Designing a minibinder against Treponema CheW

The surface that the binder covers on CheW, a chemotaxis protein from Treponema, is largely hydrophobic. It takes in a loop rich in proline, valine and phenylalanine, a patch of neighbouring strands, and the last helix with the tail that follows it.

The target sequence is: MAEDWVEQIRECKIHKEDDASAEPSRTWLLFAINKRLFAVPSDEIKEILKDFEVFPVPFVPPYVKGVLNRYGDPYVVVDPALLLGEEEQNAALFVVLNDASNTCLKITDIQDFYSAPETNVVQFSETAMSDFFDGTLHADGREALVINIKSFFKKVGADFAVQ

The binder has 79 residues and meets this surface with a sheet and a helix. Its starting sequence is: GIETLEENDDFILEAEVERRDGKVYITYTLTIYENGDTKVYRDQQVYLDEEVDEDELEQILRDALQSFEALFFFYKLYN

Backbone model:
């Protein structure tokens, strides 16, 4: 009788401690661009598309591959490998962004959806690297560059029509 | 001839279509008005004539305009 009450209290404390120990987590899409690992918060992602046709458009830098048509809506396709000065990807995955810009990232491969507190991101100080990346996410012995989406598309705007 | 695809206070987008040597050449001219400046850009896309009839050509021009309008939103946001 008395030990049953003690066990009920212990179980309540265990559940309460488990709930209270959780820091707010954020989920990240980890993906490859060629051989490098990158991350974008999943709440910045609307969906992932596969095998869409990309139609070239005028007045864009080479890293803007064109537009894909998602059910009647045009989406601008950015190749991050070319933007970063790397070799072009042979890939057909598109990460559609949630920021009302009608844009997507062409990526090589999806690695993981990883949940971690924001403190797992070691932020960059103000350097050349911080122009495009917020920092490094540490995920189970892997390190992924966290892309600053606004900075990527600021470069697109700056390079628009310049040729 | 030259066809105006869109004209407003911010820009003029024009296209000239030429069919020659089994190909369709679409030359786009973009004029941007910004703070008293006028900037003119030109770009060209080439298609096989057999792949582009008049209906497909009209769709290509429409898609180009829609794509440009989306990209111009980025241009305005970040410039």
């Amino acid at each position: 009788m008395a030990e049953d009450w003690v066990e009920q209290i212990r179980e309540c404390k265990i559940h309460k401690e488990d709930d209270a120990s959780a820091e707010p987590s954020r989920t990240w899409l980890l993906f490859a661009i060629n051989k490098r690992l990158f991350a974008v918060p999943s709440d910045e992602i609307k969906e992932i598309l596969k095998d869409f046709e990309v139609f070239p458009v005028p007045f864009v830098p080479p890293y803007v591959k064109g537009v894909l048509n998602r059910y009647g809506d045009p989406y601008v396709v950015v190749d991050p490998a070319l933007l970063l000065g790397e070799e072009e990807q042979n890939a057909a995955l598109f990460v559609v962004l949630n920021d009302a810009s009608n844009t997507c990232l062409k990526i090589t491969d999806i690695q993981d959806f990883y949940s971690a507190p924001e403190t797992n991101v070691v932020q960059f100080s103000e350097t050349a690297m911080s122009d495009f990346f917020d920092g490094t996410l540490h995920a189970d012995g892997r390190e992924a560059l966290v892309i600053n989406i606004k900075s990527f598309f600021k470069k697109v705007g700056a390079d628009f029509a310049v040729q | 001839g030259i066809e105006t695809l869109e004209e407003n206070d911010d820009f003029i987008l024009e296209a000239e279509v030429e069919r020659r040597d089994g190909k369709v050449y679409i030359t786009y001219t973009l004029t941007i008005y910004e703070n008293g400046d006028t900037k003119v850009y030109r770009d060209q896309q080439v298609y096989l004539d057999e792949e582009v009839d008049e209906d497909e050509l009209e769709q290509i021009l429409r898609d180009a305009l829609q794509s440009f309008e989306a990209l111009f939103f980025f241009y305005k946001l970040y410039n």

At the outset, Tyr28, Leu30, Tyr41 and Asp43 of the binder's sheet gather around the target's Phe59, while the binder's helix runs from the target's Val57 and Val67 to its Phe153 and Phe160. Each candidate is made from the best design so far and compared with it. However plausible they look, all structures and outcomes here are computed, not measured.

1. What happens when F74H puts a histidine in the binder's helix? The candidate ranks about the same, so the starting design stays. Phe74 rests against the target's Ser101, Thr103 and Phe153, whereas His74 only grazes Ser101, Asn102, Thr103 and Gly157. Since a smaller, more polar ring with looser contacts does about as well, the phenylalanine probably contributes less than its packing suggests.

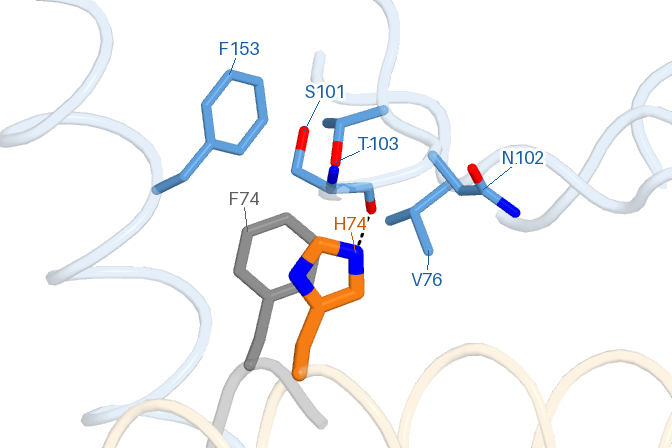
F74H beside the target's Ser101, Thr103 and Phe153, with the old side chain in gray, the new one in orange and target residues in blue. Throughout, dashed lines are the polar contacts of just the one model drawn; only those that persist from model to model count as bonds in the text.

2. How does the design respond to Y78M, near the end of the same helix? This mutation is expected to reduce affinity and is set aside. Tyr78 lies against Phe153 and Lys154 in the target's helix, and with methionine there the binder has no reliably predicted placement. A flat ring can cover both a phenylalanine and the carbon stem of a lysine, which a thin, flexible chain may do less well.

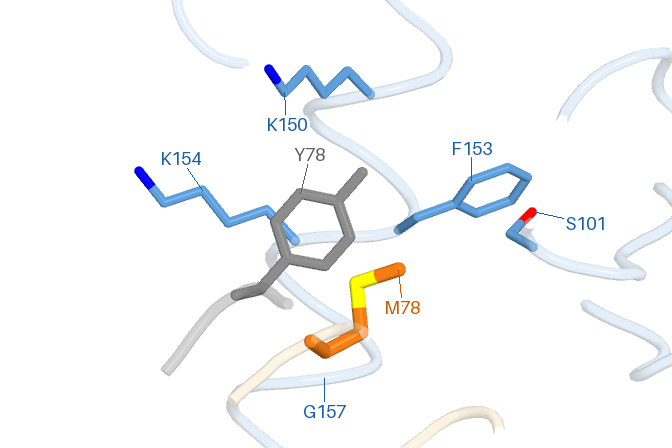
Y78M with the target's Lys150, Phe153, Lys154 and Gly157.

3. What does I32S do in the binder's third strand? It is expected to hurt, and isoleucine stays. Ile32 has no consistent contact with the target, and the serine variant cannot be placed with confidence, so the contacts do not explain the result. One possibility is that isoleucine, which favors strands and buries well, supports the binder's own fold.

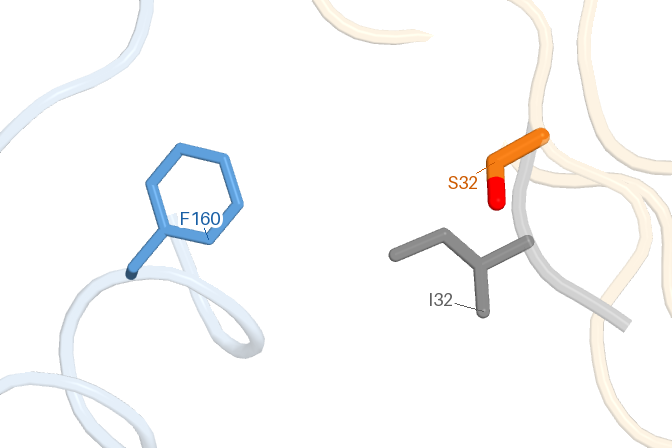
I32S shown with the target's Phe160.

4. Suppose A70I enlarges a side chain in the middle of the binder's helix: what follows? The candidate ranks far higher and becomes the best design so far. Ala70 only brushes the target's Val76, but Ile70 settles against Pro74, Val76 and Asn102. The branched hydrocarbon seems to fill space that alanine leaves open. Elsewhere, the binder's Gln45 gains the target's Pro56 and its Asp63 gains the target's Val67, although its Leu71 loses the target's Val60.

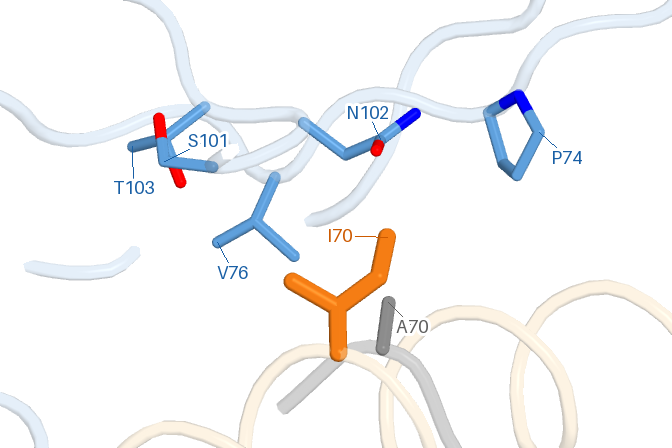
A70I among the target's Pro74, Val76 and Asn102.

5. With Ile70 carried forward, what comes of Y28R in the binder's sheet? It is expected to reduce affinity sharply and is dropped. Tyr28 lies on the target's Pro58 and Phe59, while the arginine variant yields no dependable arrangement of the complex. Aromatic rings are good partners for both proline and phenylalanine, and a flexible, charged side chain is probably a poor match for this nonpolar loop.

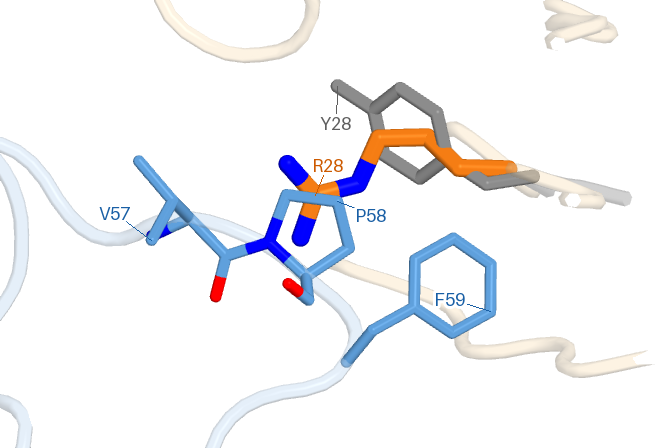
Y28R, laid onto the earlier design's pose, with the target's Val57, Pro58 and Phe59.

6. Where does Y78L leave the design? It ranks far lower, so tyrosine is retained. The binder's Leu78 still reaches the target's Lys154 and now meets Gly157 and Ala158, but it gives up Phe153. The binder's Gln45 also stops packing against the target's Val57. With methionine and leucine both falling short, hydrophobicity alone appears insufficient here, and tyrosine's ring, reach or hydroxyl may matter.

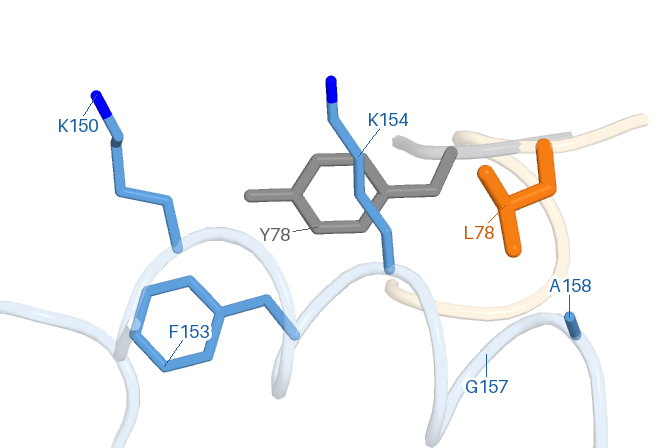
Y78L beside the target's Phe153, Lys154, Gly157 and Ala158.

7. What is the effect of L71H, in the binder's helix? It is expected to hurt a great deal and is not kept. Leu71 sits between the target's Val76 and Phe160. His71 keeps Phe160 but exchanges Val76 for Val60, Pro61 and Val156. The binder's Leu13 gains the target's Phe59, and its Ile32 and Phe72 gain Phe160, while its Ile70 loses the target's Pro74. The likely cost is the burial of a polar ring among nonpolar groups, which new contacts need not repay.

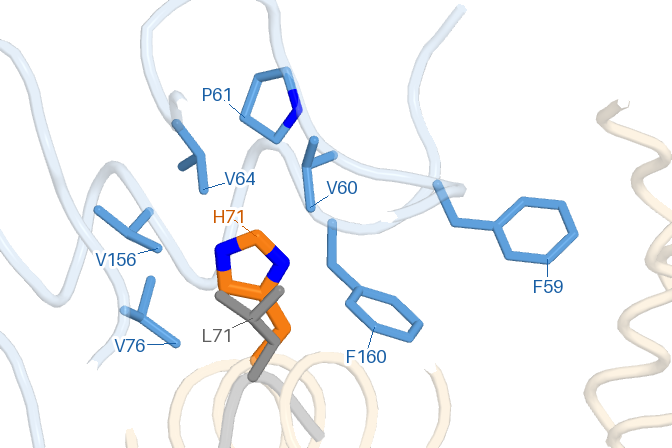
L71H surrounded by the target's Val60, Pro61, Val76, Val156 and Phe160.

8. How does F72V, one residue along the binder, fare? This candidate ranks far lower, and phenylalanine stays. Phe72 only skims the target's Phe160, yet with valine the predicted binding position becomes uncertain. So light a contact hardly accounts for so large a loss. The ring may brace the binder's helix against its sheet, and valine is also a comparatively poor helix former.

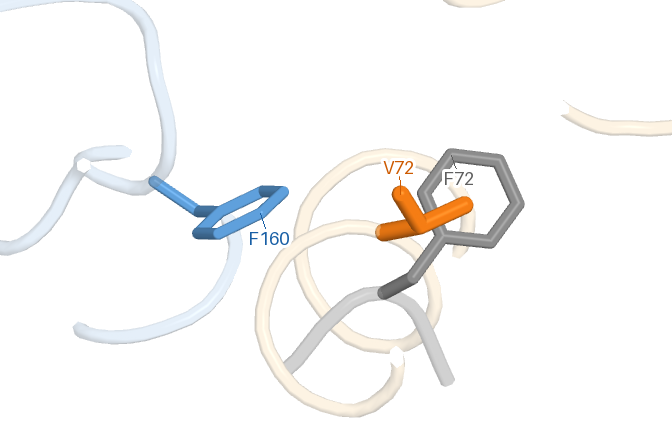
F72V, laid onto the earlier design's pose, with the target's Phe160.

9. What if L13Y, Y28M and Q45R change the binder's sheet together? The combination is expected to reduce affinity greatly and is discarded. Beforehand, Leu13 grazes the target's Phe59, Tyr28 covers Pro58 and Phe59, and Gln45 lies along Pro56, Val57 and Pro58, with a hydrogen bond to the backbone of Val57. Afterwards there is no trustworthy placement to inspect. Losing the ring at position 28 would fit the result of Y28R, but no single mutation can be blamed.

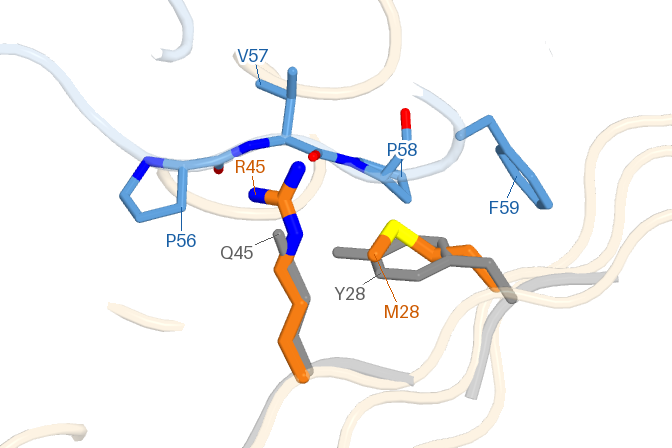
Q45R and Y28M, laid onto the earlier design's pose, along the target's loop from Pro56 to Phe59.

10. Back at binder position 74, what does F74L bring? It is expected to enhance affinity, and it joins Ile70 in the best design so far. Phe74 contacts the target's Ser101 and Phe153, whereas Leu74 contacts Phe153 and Val156, trading a polar neighbour for a nonpolar one. The binder's Phe72 now leans on the target's Phe160, though its Gln45 loses the target's Pro56 and the hydrogen bond to Val57. Given that histidine makes little difference, an aliphatic shape may fit against the target's helix better than either ring.

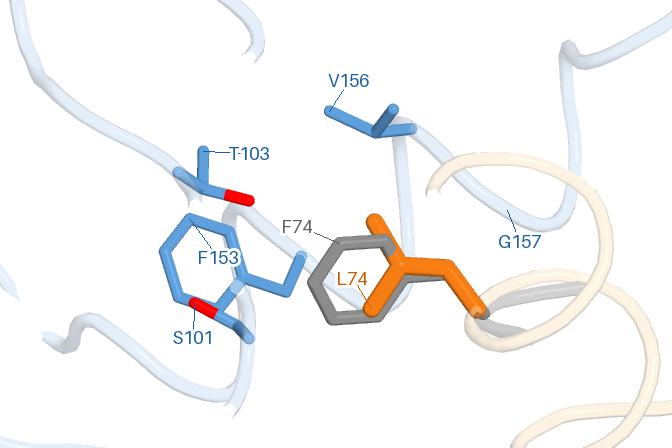
F74L with the target's Ser101, Phe153 and Val156.

11. What happens when D63N turns an acid in the binder's helix into an amide? The candidate ranks higher, and the mutation is carried forward. Asp63 touches the target's Val67, and Asn63 keeps that contact and adds Phe55, while the binder's Gln45 loses its packing against the target's Val57. Aspartate and asparagine are nearly the same size, so the benefit plausibly comes from removing a charge beside a hydrophobic patch.

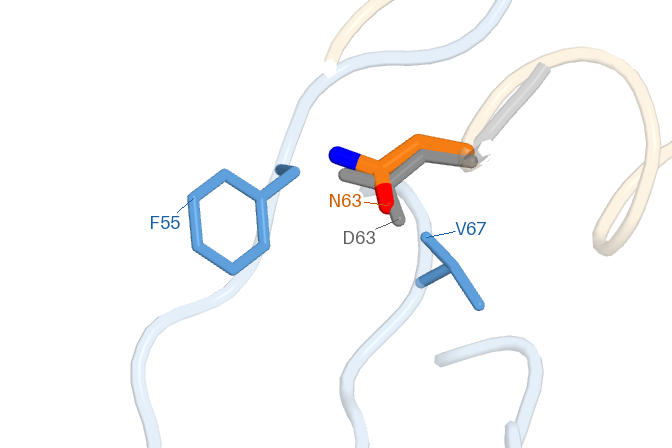
D63N next to the target's Phe55 and Val67.

12. And how does N63L compare at the same site? Its ranking is essentially unchanged, so asparagine remains. Leu63 meets the same target residues, Phe55 and Val67. Other contacts shuffle: the binder's Tyr41 gains the target's Gln163, its Ser67 gains Val67, its Ala64 loses Pro58, and its Gln45 moves a hydrogen bond from the target's backbone at Pro56 to Val57. The tie suggests that being uncharged matters more at position 63 than being hydrophobic.

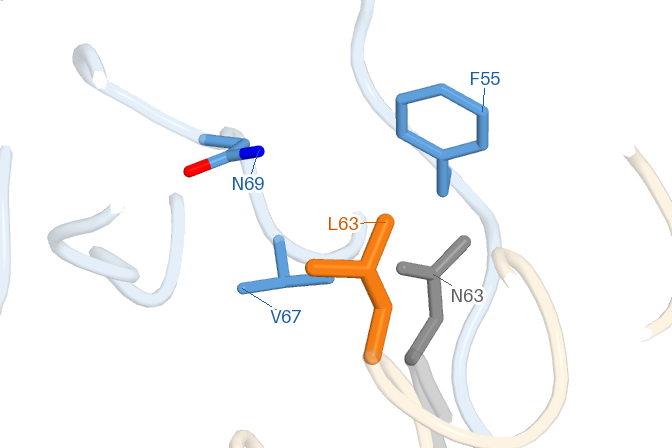
N63L next to the target's Phe55 and Val67.

13. What results when L30A, T38S and S67G shorten three binder side chains at once? Together they are expected to help, and all three enter the best design so far. Leu30 touches the target's Phe59 and Phe160, while Ala30 keeps only Phe59. Ser67 rests on the target's Val57, while Gly67 just brushes Val57, Val67 and Val76. Position 38 has no steady target contact in either form. Meanwhile, the binder's Phe68 gains the target's Phe59, its Leu71 regains Val60, and its Gln45 shifts its hydrogen bond from Pro56 to Val57. Smaller side chains may let their neighbours settle closer, but the credit cannot be divided among the mutations.

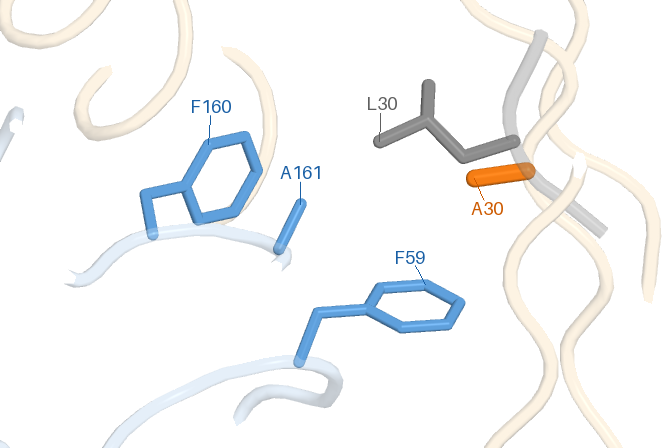
L30A with the target's Phe59, Phe160 and Ala161.

14. How does the binder take to L71F? The mutation is expected to hurt badly, and leucine is kept. Leu71 nestles among the target's Val60, Val76 and Phe160. Phe71 holds on to Val60 and Phe160 and adds Phe59, Pro61 and Val156, and the binder's Ile32 gains Phe160. Like histidine, however, phenylalanine loses the target's Val76. Polarity therefore seems not to be the whole story at position 71, and a ring of either kind may be a poor shape for the pocket.

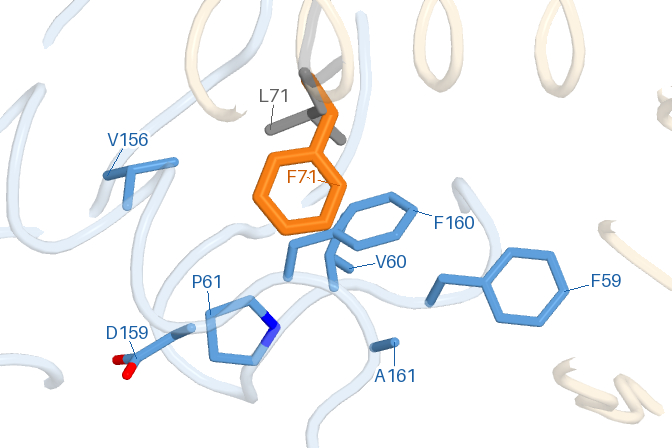
L71F among the target's Phe59, Val60, Pro61, Val156 and Phe160.

15. What does F73Q do in the binder's helix? It ranks about level, and the best design so far stands. Phe73 makes only glancing contact with the target's Ala100 and Ser101, and Gln73 has no lasting contact. The position appears to lie at the rim of the interface, where either an aromatic or a polar side chain is tolerated.

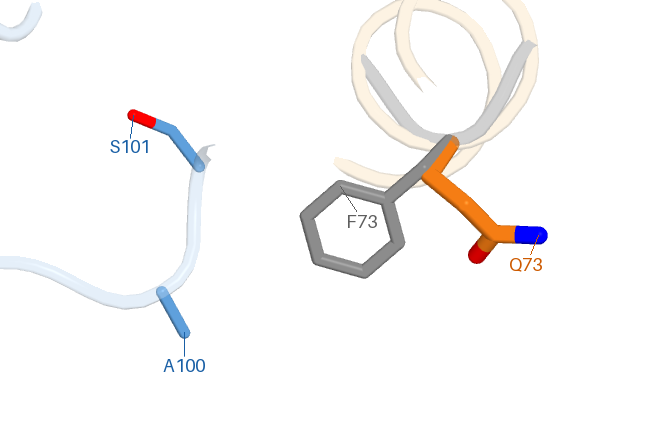
F73Q beside the target's Ala100 and Ser101.

The best design overall is candidate 13, which carries L30A, T38S, D63N, S67G, A70I and F74L. It ranks far higher than the starting design, and its interface is predicted with confidence.

Its sequence is: GIETLEENDDFILEAEVERRDGKVYITYTATIYENGDSKVYRDQQVYLDEEVDEDELEQILRNALQGFEILFFLYKLYN

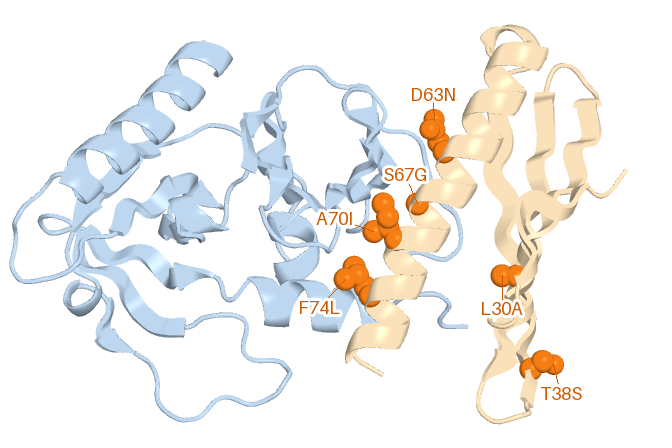
The whole final complex, with the target in pale blue, the binder in pale orange and the side chains that differ from the start as orange spheres.

So what does this target want from a binder? Along the binder's helix, the predictions favor branched aliphatic side chains: Ile70 against the target's Pro74 and Val76, Leu71 among Val60, Val76 and Phe160, and Leu74 against Phe153 and Val156. To either side they favor tyrosine, with the binder's Tyr28 on the target's Pro58 and Phe59 and its Tyr78 on Phe153 and Lys154. They also prefer an uncharged residue at binder position 63, beside the target's Phe55 and Val67.

In the final model, the binder's Phe68, Phe72 and Tyr75 surround the target's Phe160, and its Asp43 and Gln45 form hydrogen bonds to the target's backbone at Phe59 and Val57. Of these binder residues, only Phe72 is tested alone. Small residues at binder positions 30 and 67 are favored as part of a combination that includes T38S.

The predictions argue against a ring at binder position 71, arginine at 28, and methionine or leucine at 78. They also disfavor shrinking the binder's Ile32 to serine or its Phe72 to valine, so a residue that scarcely meets the target is not necessarily free to change.